# Notebook: a minibinder against probable molybdenum cofactor guanylyltransferase

Target, probable molybdenum cofactor guanylyltransferase from an Omnitrophica bacterium: MTSQPTGAIFCGGQSRRMGRPKAGIIFPDGAALIEKVYAAMKSVCQTVVLVGHGEGVPERLSGLKRVEDITPGLGPLGALESLLASGLDSHYLIAPCDLPCVTEHVFQYLVSRRYDNRPVVFNNAGTIEPLIGLYPDNLLPAIRQQIKDGRLSMQQLLVKTDTVCIDLPSAYRPLLTNTNTPFELSRVF

Starting minibinder: QEVTKEDEKELYDAAMILMEKYQEWIDENGNDDVTLEDFLKEVEKDDELKKELEKVKRFRRKYDQ

Structure prediction before any mutation:
């Protein structure tokens, strides 16, 4: 039995598309959007942390460890640097906080394809999904060098590392839908 | 036209029910190659789930241009 990775929900950067911080968007059953991501991650992670300065984290999750950005304003690459530099684990399952349809099936599938020294991400019909993936701590030097060079793209990081890209099963595509509005959600079905 | 809170709630409730049943359906069928579209065809045959799908379709007819 392999050890479970540490889960990390990226909650930095304030998008106000719906007039509220993304982390605090509430579904009709009373669950915040971030709580759905948290619940899905818990199936494969004993520990889940929050990364970044996102506001609107529900009280039920206020006790989670929060990893602060080392350098603000560097986007997801900076959040990943901060996470790996924390030393909390050797492997991290990361996800954004804005996956309204996500369930454990996606994360279980991803973790079952874990590699020790290679990041593992989905290829979703020709598009790499870097913010949903497994990231080993050996990437930290490459991340830091890329930041120093002024290249802030997660895509650039993954091209330059020995990344495992797995095809996303068609059954799981709806689970990764990043819908921030009622209109986008209604189109899923 | 602005989306009312009542219609937004109805949409989210219906979407959640459909997605939960989709997950159960994937588990029962044991096949990575199915799609949500395949599931929705089965939903049209189920009187209770069909009502939830109609709520989503009603939302689209009212608000989505």
């Amino acid at each position: 039995m392999t050890s479970q990775p540490t889960g990390a929900i990226f909650c930095g950067g304030q998008s106000r598309r719906m007039g509220r911080p993304k982390a605090g968007i509430i579904f009709p059953d009373g669950a915040a959007l971030i709580e759905k991501v948290y619940a899905a991650m818990k199936s494969v992670c004993q520990t889940v942390v929050l990364v970044g300065h996102g506001e609107g984290v529900p009280e039920r999750l206020s006790g989670l460890k929060r990893v602060e950005d080392i350098t603000p304003g560097l986007g997801p690459l900076g959040a990943l640097e901060s996470l790996l530099a924390s030393g909390l684990d050797s492997h991290y399952l990361i996800a954004p906080c804005d996956l309204p349809c996500v369930t454990e099936h996606v994360f279980q599938y991803l973790v079952s394809r874990r590699y020790d020294n290679r990041p593992v991400v989905f290829n979703n019909a020709g598009t790499i999904e870097p913010l949903i993936g497994l990231y080993p701590d050996n990437l930290l030097p490459a991340i830091r060098q890329q930041i120093k060079d002024g290249r802030l793209s997660m895509q650039q990081l993954l091209v330059k590392t020995d990344t495992v890209c797995i095809d996303l099963p068609s059954a799981y595509r709806p689970l990764l839908t990043n819908t921030n509005t009622p209109f986008e959600l209604s189109r899923v079905f | 036209q602005e989306v009312t809170k009542e219609d937004e709630k109805e949409l989210y409730d219906a979407a959640m029910i459909l997605m939960e049943k989709y997950q159960e359906w994937i588990d029962e069928n044991g096949n990575d190659d199915v799609t949500l579209e395949d599931f929705l065809k089965e939903v049209e045959k189920d009187d209770e789930l069909k009502k939830e799908l109609e709520k989503v379709k009603r939302f689209r007819r009212k608000y989505d241009q």

All structures and binding outcomes below are computed by models, not measured, so whether any of these designs really binds is unknown.

## 1. L40->E with D64->N

The double mutant L40->E, D64->N is predicted to be far less potent at binding the target, and the starting design remains the best design so far. In that design, binder L40 sits on helix 2 against target F189, and binder D64, on helix 3, forms a salt bridge with target R187. E40 hardly meets F189, and N64 swaps the salt bridge for contact with target F183. A likely reason is that a charged side chain is a poor partner for an aromatic ring, but the two substitutions are not separated here.

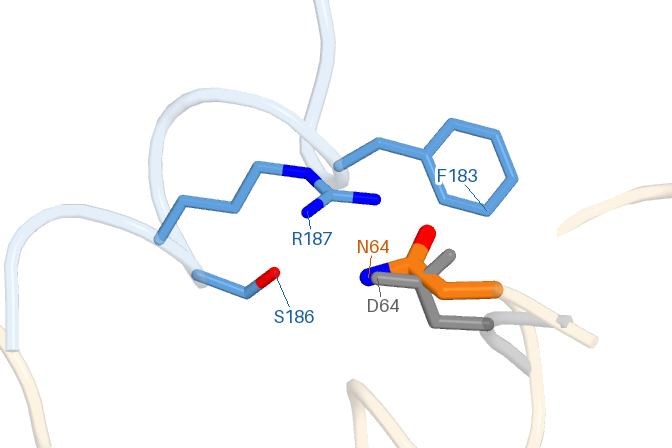
Close-up of D64->N with target residues F183, S186 and R187; the old side chain is gray, the new one orange and the target blue. Dashes in these pictures mark polar contacts in a single prediction; only those that persist from model to model count as bonds in the text.

## 2. L18->I with L40->Q

Under L18->I plus L40->Q, predicted affinity for the target goes down by a wide margin, and the starting design stays in place. Binder L18, on helix 1, lies against target F189, and I18 still does. At position 40 the greasy contact with F189 gives way to a hydrogen bond from the Q40 side chain to the F189 backbone. Perhaps that bond does not repay the lost hydrophobic contact, though the pair leaves the blame unassigned.

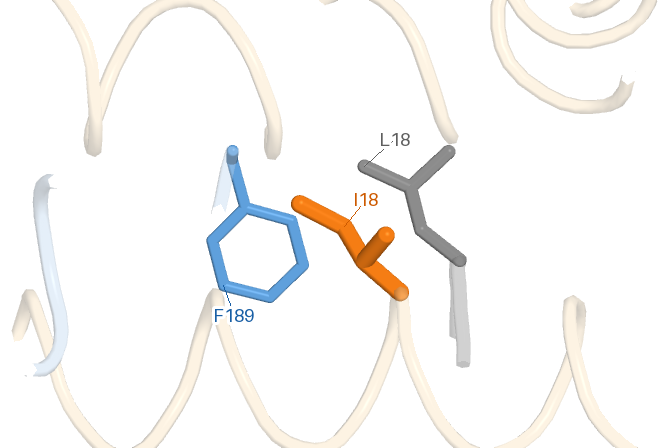
Close-up of L18->I with target residue F189.

## 3. D13->L with F59->Y

Predicted affinity class for D13->L with F59->Y: essentially unaltered. The double mutant is not carried forward. Binder D13, on helix 1, has no lasting contact with the target, while L13 reaches target P28. Binder F59, on helix 3, touches target P182, F183 and S186; Y59 keeps the first two and loses S186. Tyrosine keeps the aromatic ring, which may be why the change is tolerated. The D64 salt bridge with target R187 also disappears, without a clear predicted cost.

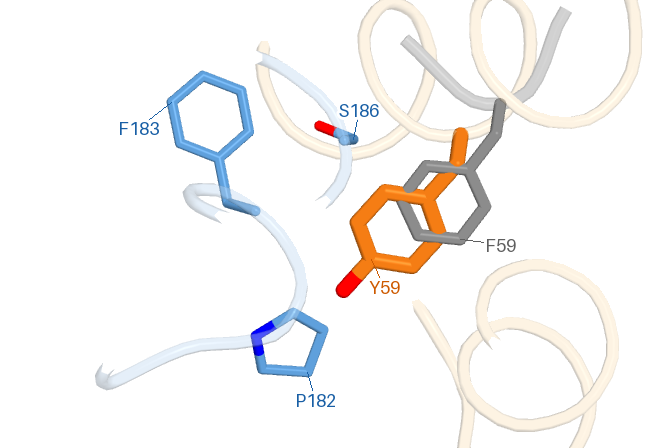
Close-up of F59->Y with target residues P182, F183 and S186.

## 4. D27->A

The D27->A mutant shows poorer predicted binding, so the starting design is kept. Binder D27 sits on helix 1, where it contacts target H105 and hydrogen-bonds to it. A27 has neither interaction. Alanine's small, nonpolar side chain cannot make that hydrogen bond, which probably accounts for much of the loss. A new hydrogen bond between binder N31 and target Y172 does not make up for it in the prediction.

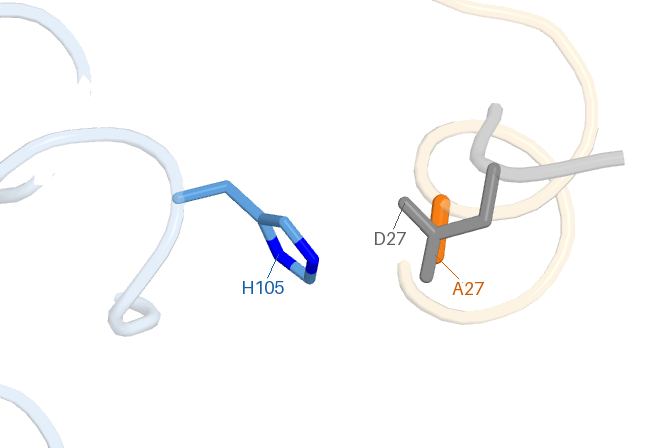
Close-up of D27->A with target residue H105.

## 5. E8->R

Predicted affinity flag for E8->R: flat. The starting design continues as the best design so far. Binder E8, near the start of helix 1, rests against target P182. R8 leaves that proline and lies against target M18 instead. The substitution reverses the charge, yet neither side chain forms a salt bridge with the target, so charge probably matters little at this spot.

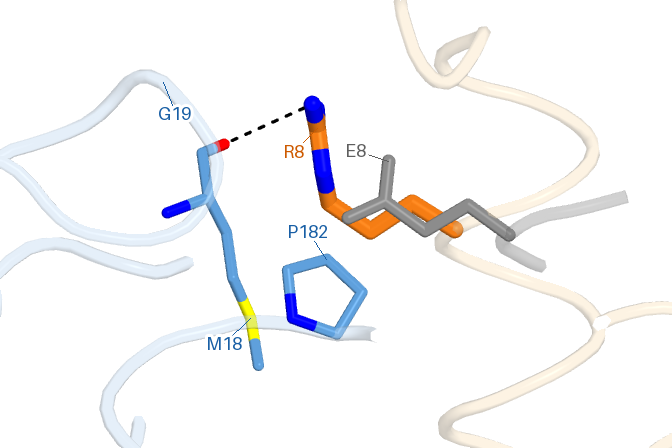
Close-up of E8->R with target residues M18, G19 and P182.

## 6. L11->M

L11->M is predicted to render the binder more potent at binding the target, and this mutant becomes the best design so far. Binder L11, on helix 1, touches target P182 and S186. M11 keeps both and adds target L185. Methionine is long, flexible and hydrophobic, which plausibly lets it cover more of this greasy patch. The D64 salt bridge with target R187 is lost here too, so the predicted gain does not depend on it.

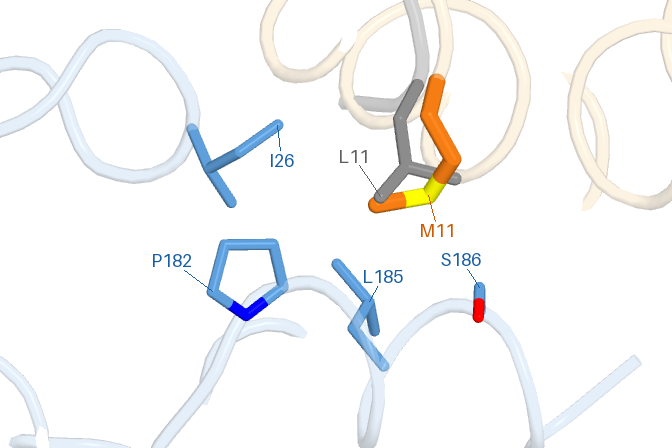
Close-up of L11->M with target residues I26, P182, L185 and S186.

## 7. M11->A

Under M11->A, predicted affinity for the target goes down, and the L11->M design is retained. The methionine's contacts with target P182, L185 and S186 all vanish, because A11 has no lasting contact of its own. Alanine is hydrophobic but short, so size is the likely problem. Binder Y12 gains a hydrogen bond to target D29, which does not rescue the prediction.

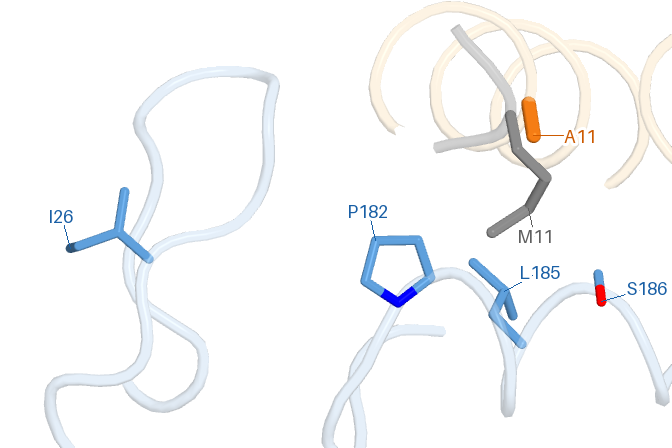
Close-up of M11->A with target residues I26, P182, L185 and S186.

## 8. F59->N

Predicted affinity class for F59->N: strongly compromised. The L11->M design still leads. In it, binder F59 on helix 3 lies against target P182 and S186. N59 loses both and only grazes target F183. Here the substitution stands alone, so the predicted loss belongs to position 59. Asparagine is small and polar, and it probably cannot replace a broad aromatic ring on this surface.

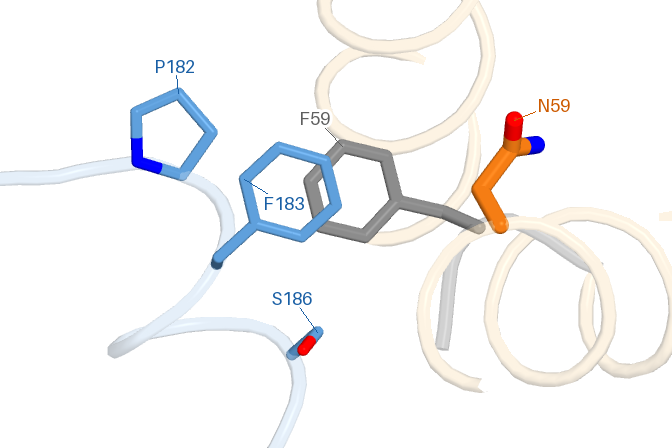
Close-up of F59->N with target residues P182, F183 and S186.

## 9. M11->N

The M11->N mutant shows much poorer predicted binding and is set aside. M11's contacts with target P182, L185 and S186 are replaced by one hydrogen bond from the N11 side chain to the backbone of P182. A polar side chain seems a poor exchange for a hydrophobic one here. The salt bridge between binder D64 and target R187 returns in this model, but the prediction stays far below the best.

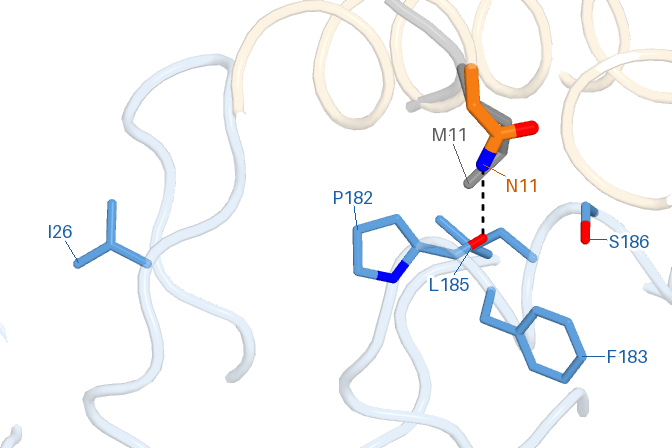
Close-up of M11->N with target residues I26, P182, F183, L185 and S186.

## 10. Q23->N with L36->M

Predicted affinity flag for Q23->N with L36->M: up. The double mutant is the new best design so far, now carrying M11, N23 and M36. Binder Q23, on helix 1, touches target T103 and H105; N23 keeps both contacts and adds a hydrogen bond to T103. On helix 2, M36 holds on to target P174 and F189 but gives up V188. Nearby, binder I26 also reaches target H105 and Y172. The added polar bond may help, but nothing here shows which substitution earns the gain.

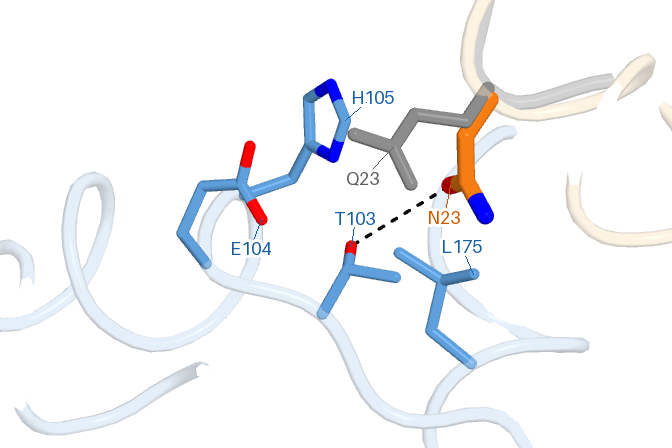
Close-up of Q23->N with target residues T103, E104, H105 and L175.

## 11. M36->V with Y63->V

M36->V together with Y63->V is predicted to render the binder far less potent at binding the target, so the best design stands. V36 still meets target P174 and F189, and V63, on helix 3, still meets target F183. Around them, binder A15 and V56 lose F189, and R60 loses F183. Valine is smaller than either residue it replaces, which may loosen the fit, but the pair cannot be untangled.

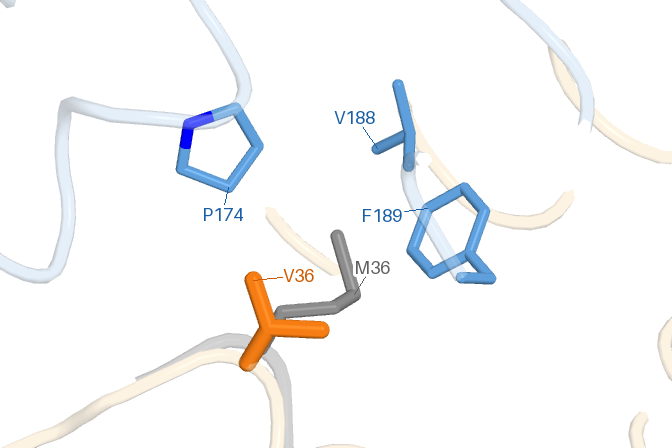
Close-up of M36->V with target residues P174, V188 and F189.

## 12. G30->L

Under G30->L, predicted affinity for the target holds roughly steady, and the best design is unchanged. Binder residue 30 lies in the loop after helix 1 and has no lasting target contact as either glycine or leucine. Neighbors shift: N31 loses its contacts with target P169 and Y172, while the backbones of D32 and D33 gain hydrogen bonds to target S170. These gains and losses may roughly cancel.

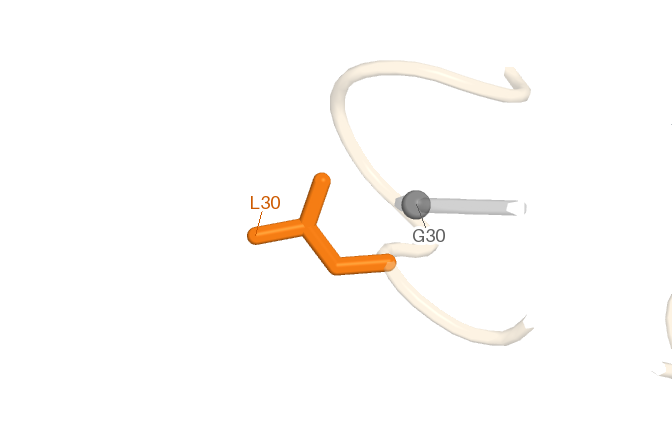
Close-up of G30->L; no target residue is close enough to be drawn.

## 13. M11->A with N31->P

Predicted affinity class for M11->A with N31->P: severely compromised. The best design holds. M11 now also touches target F27, besides P182, L185 and S186, and A11 loses all four. In the loop, P31 still lies against target P169 and Y172 but loses N31's hydrogen bond to Y172, which a proline side chain cannot make. M11->A alone was already predicted to be harmful, so how much N31->P adds is uncertain.

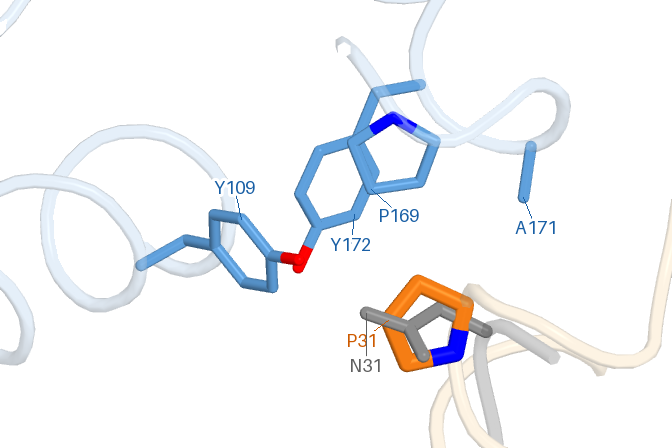
Close-up of N31->P with target residues Y109, P169, A171 and Y172.

## 14. Y22->A with F59->M

The Y22->A, F59->M mutant shows much poorer predicted binding, and the best design is kept. Binder Y22, on helix 1, lies against target A171 and P174, and its side chain hydrogen-bonds to the A171 backbone. F59 covers target P182 and S186. The model does not place this mutant reliably, so its new contacts cannot be read. Alanine does remove Y22's ring and hydroxyl, a plausible loss, but the share due to M59 is unknown.

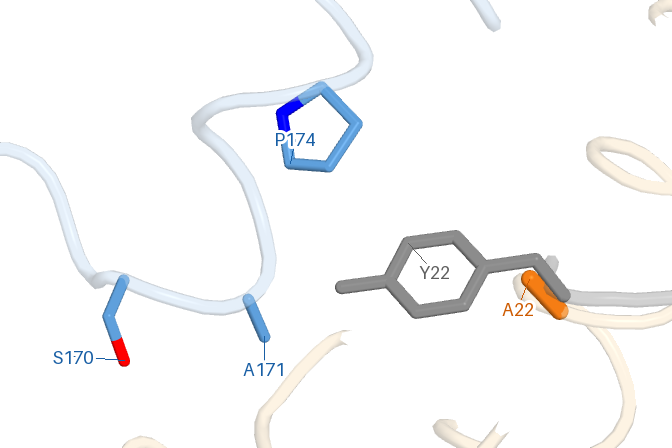
Close-up of Y22->A with target residues S170, A171 and P174.

## 15. I26->V

Predicted affinity flag for I26->V: flat, with the best design retained. Binder I26, on helix 1, touches target H105, A171 and Y172, whereas V26 keeps only A171. Binder N23 also loses its contacts with target T103 and H105. Valine remains hydrophobic, which may preserve what matters most at this position. The contacts alone would suggest a larger penalty than the prediction shows.

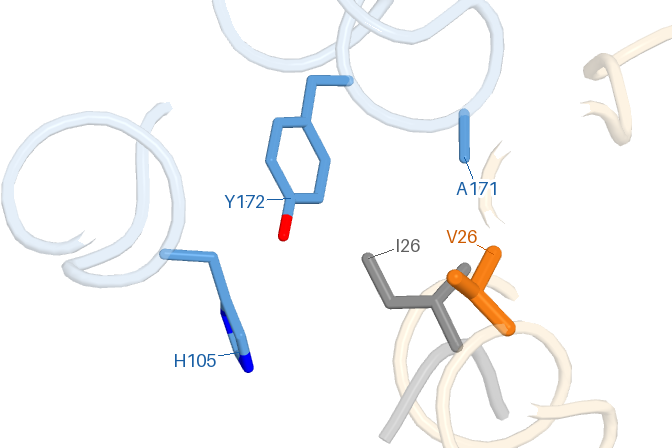
Close-up of I26->V with target residues H105, A171 and Y172.

## 16. D13->E with I26->V

D13->E with I26->V is predicted to render the binder neither clearly more nor clearly less potent at binding the target, so it does not replace the best design. Neither D13 nor E13 has a lasting target contact, and the substitution keeps the negative charge. V26 again keeps only target A171, and N23 again loses T103 and H105. The outcome matches that of I26->V alone, so E13 appears neutral.

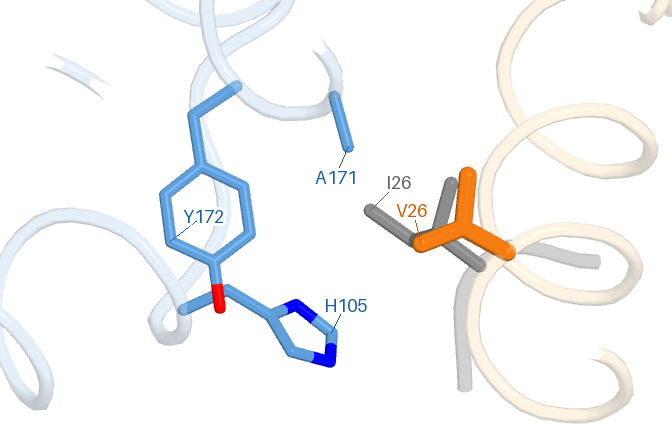
Close-up of I26->V, from the double mutant with D13->E, with target residues H105, A171 and Y172.

## The final design

The overall best is the mutant from trial 10, which differs from the start by L11->M, Q23->N and L36->M. Its predicted binding is far better than that of the starting design.

Final minibinder: QEVTKEDEKEMYDAAMILMEKYNEWIDENGNDDVTMEDFLKEVEKDDELKKELEKVKRFRRKYDQ

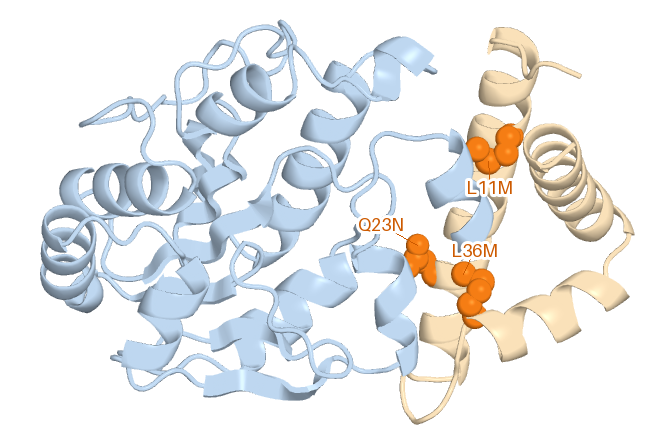
The whole final complex, with the target pale blue, the binder pale orange and the side chains that differ from the start as orange spheres.

## What this target wants from a binder

The predictions favor a hydrophobic face on the binder, set against target P182, F183, L185 and F189. Position 11 is the clearest case: it wants a long hydrophobic side chain, with methionine ahead of leucine, alanine too short and asparagine worse still. Position 59 wants an aromatic ring. Phenylalanine serves, tyrosine appears tolerated, and asparagine is costly.

Position 40 probably wants to stay hydrophobic against F189, since both mutants with a polar or charged residue there fare badly, though each carries a second substitution. Methionine at 36 belongs to the best design, but its own contribution is unproven.

Polar groups pay where they have a partner. D27 is worth keeping for target H105. Y22 is probably worth keeping for A171 and P174, although its only test is a double mutant. N23 arrives with a gain, yet its contacts vanish in both I26->V mutants at no clear predicted cost, so its role stays open.

Positions 8, 13, 26 and 30 tolerate the substitutions tried. The main things to avoid are shortening position 11 and placing polar side chains where the hydrophobic face meets the target. The salt bridge from D64 to R187 is a poor guide, because it comes and goes without tracking the predicted outcome.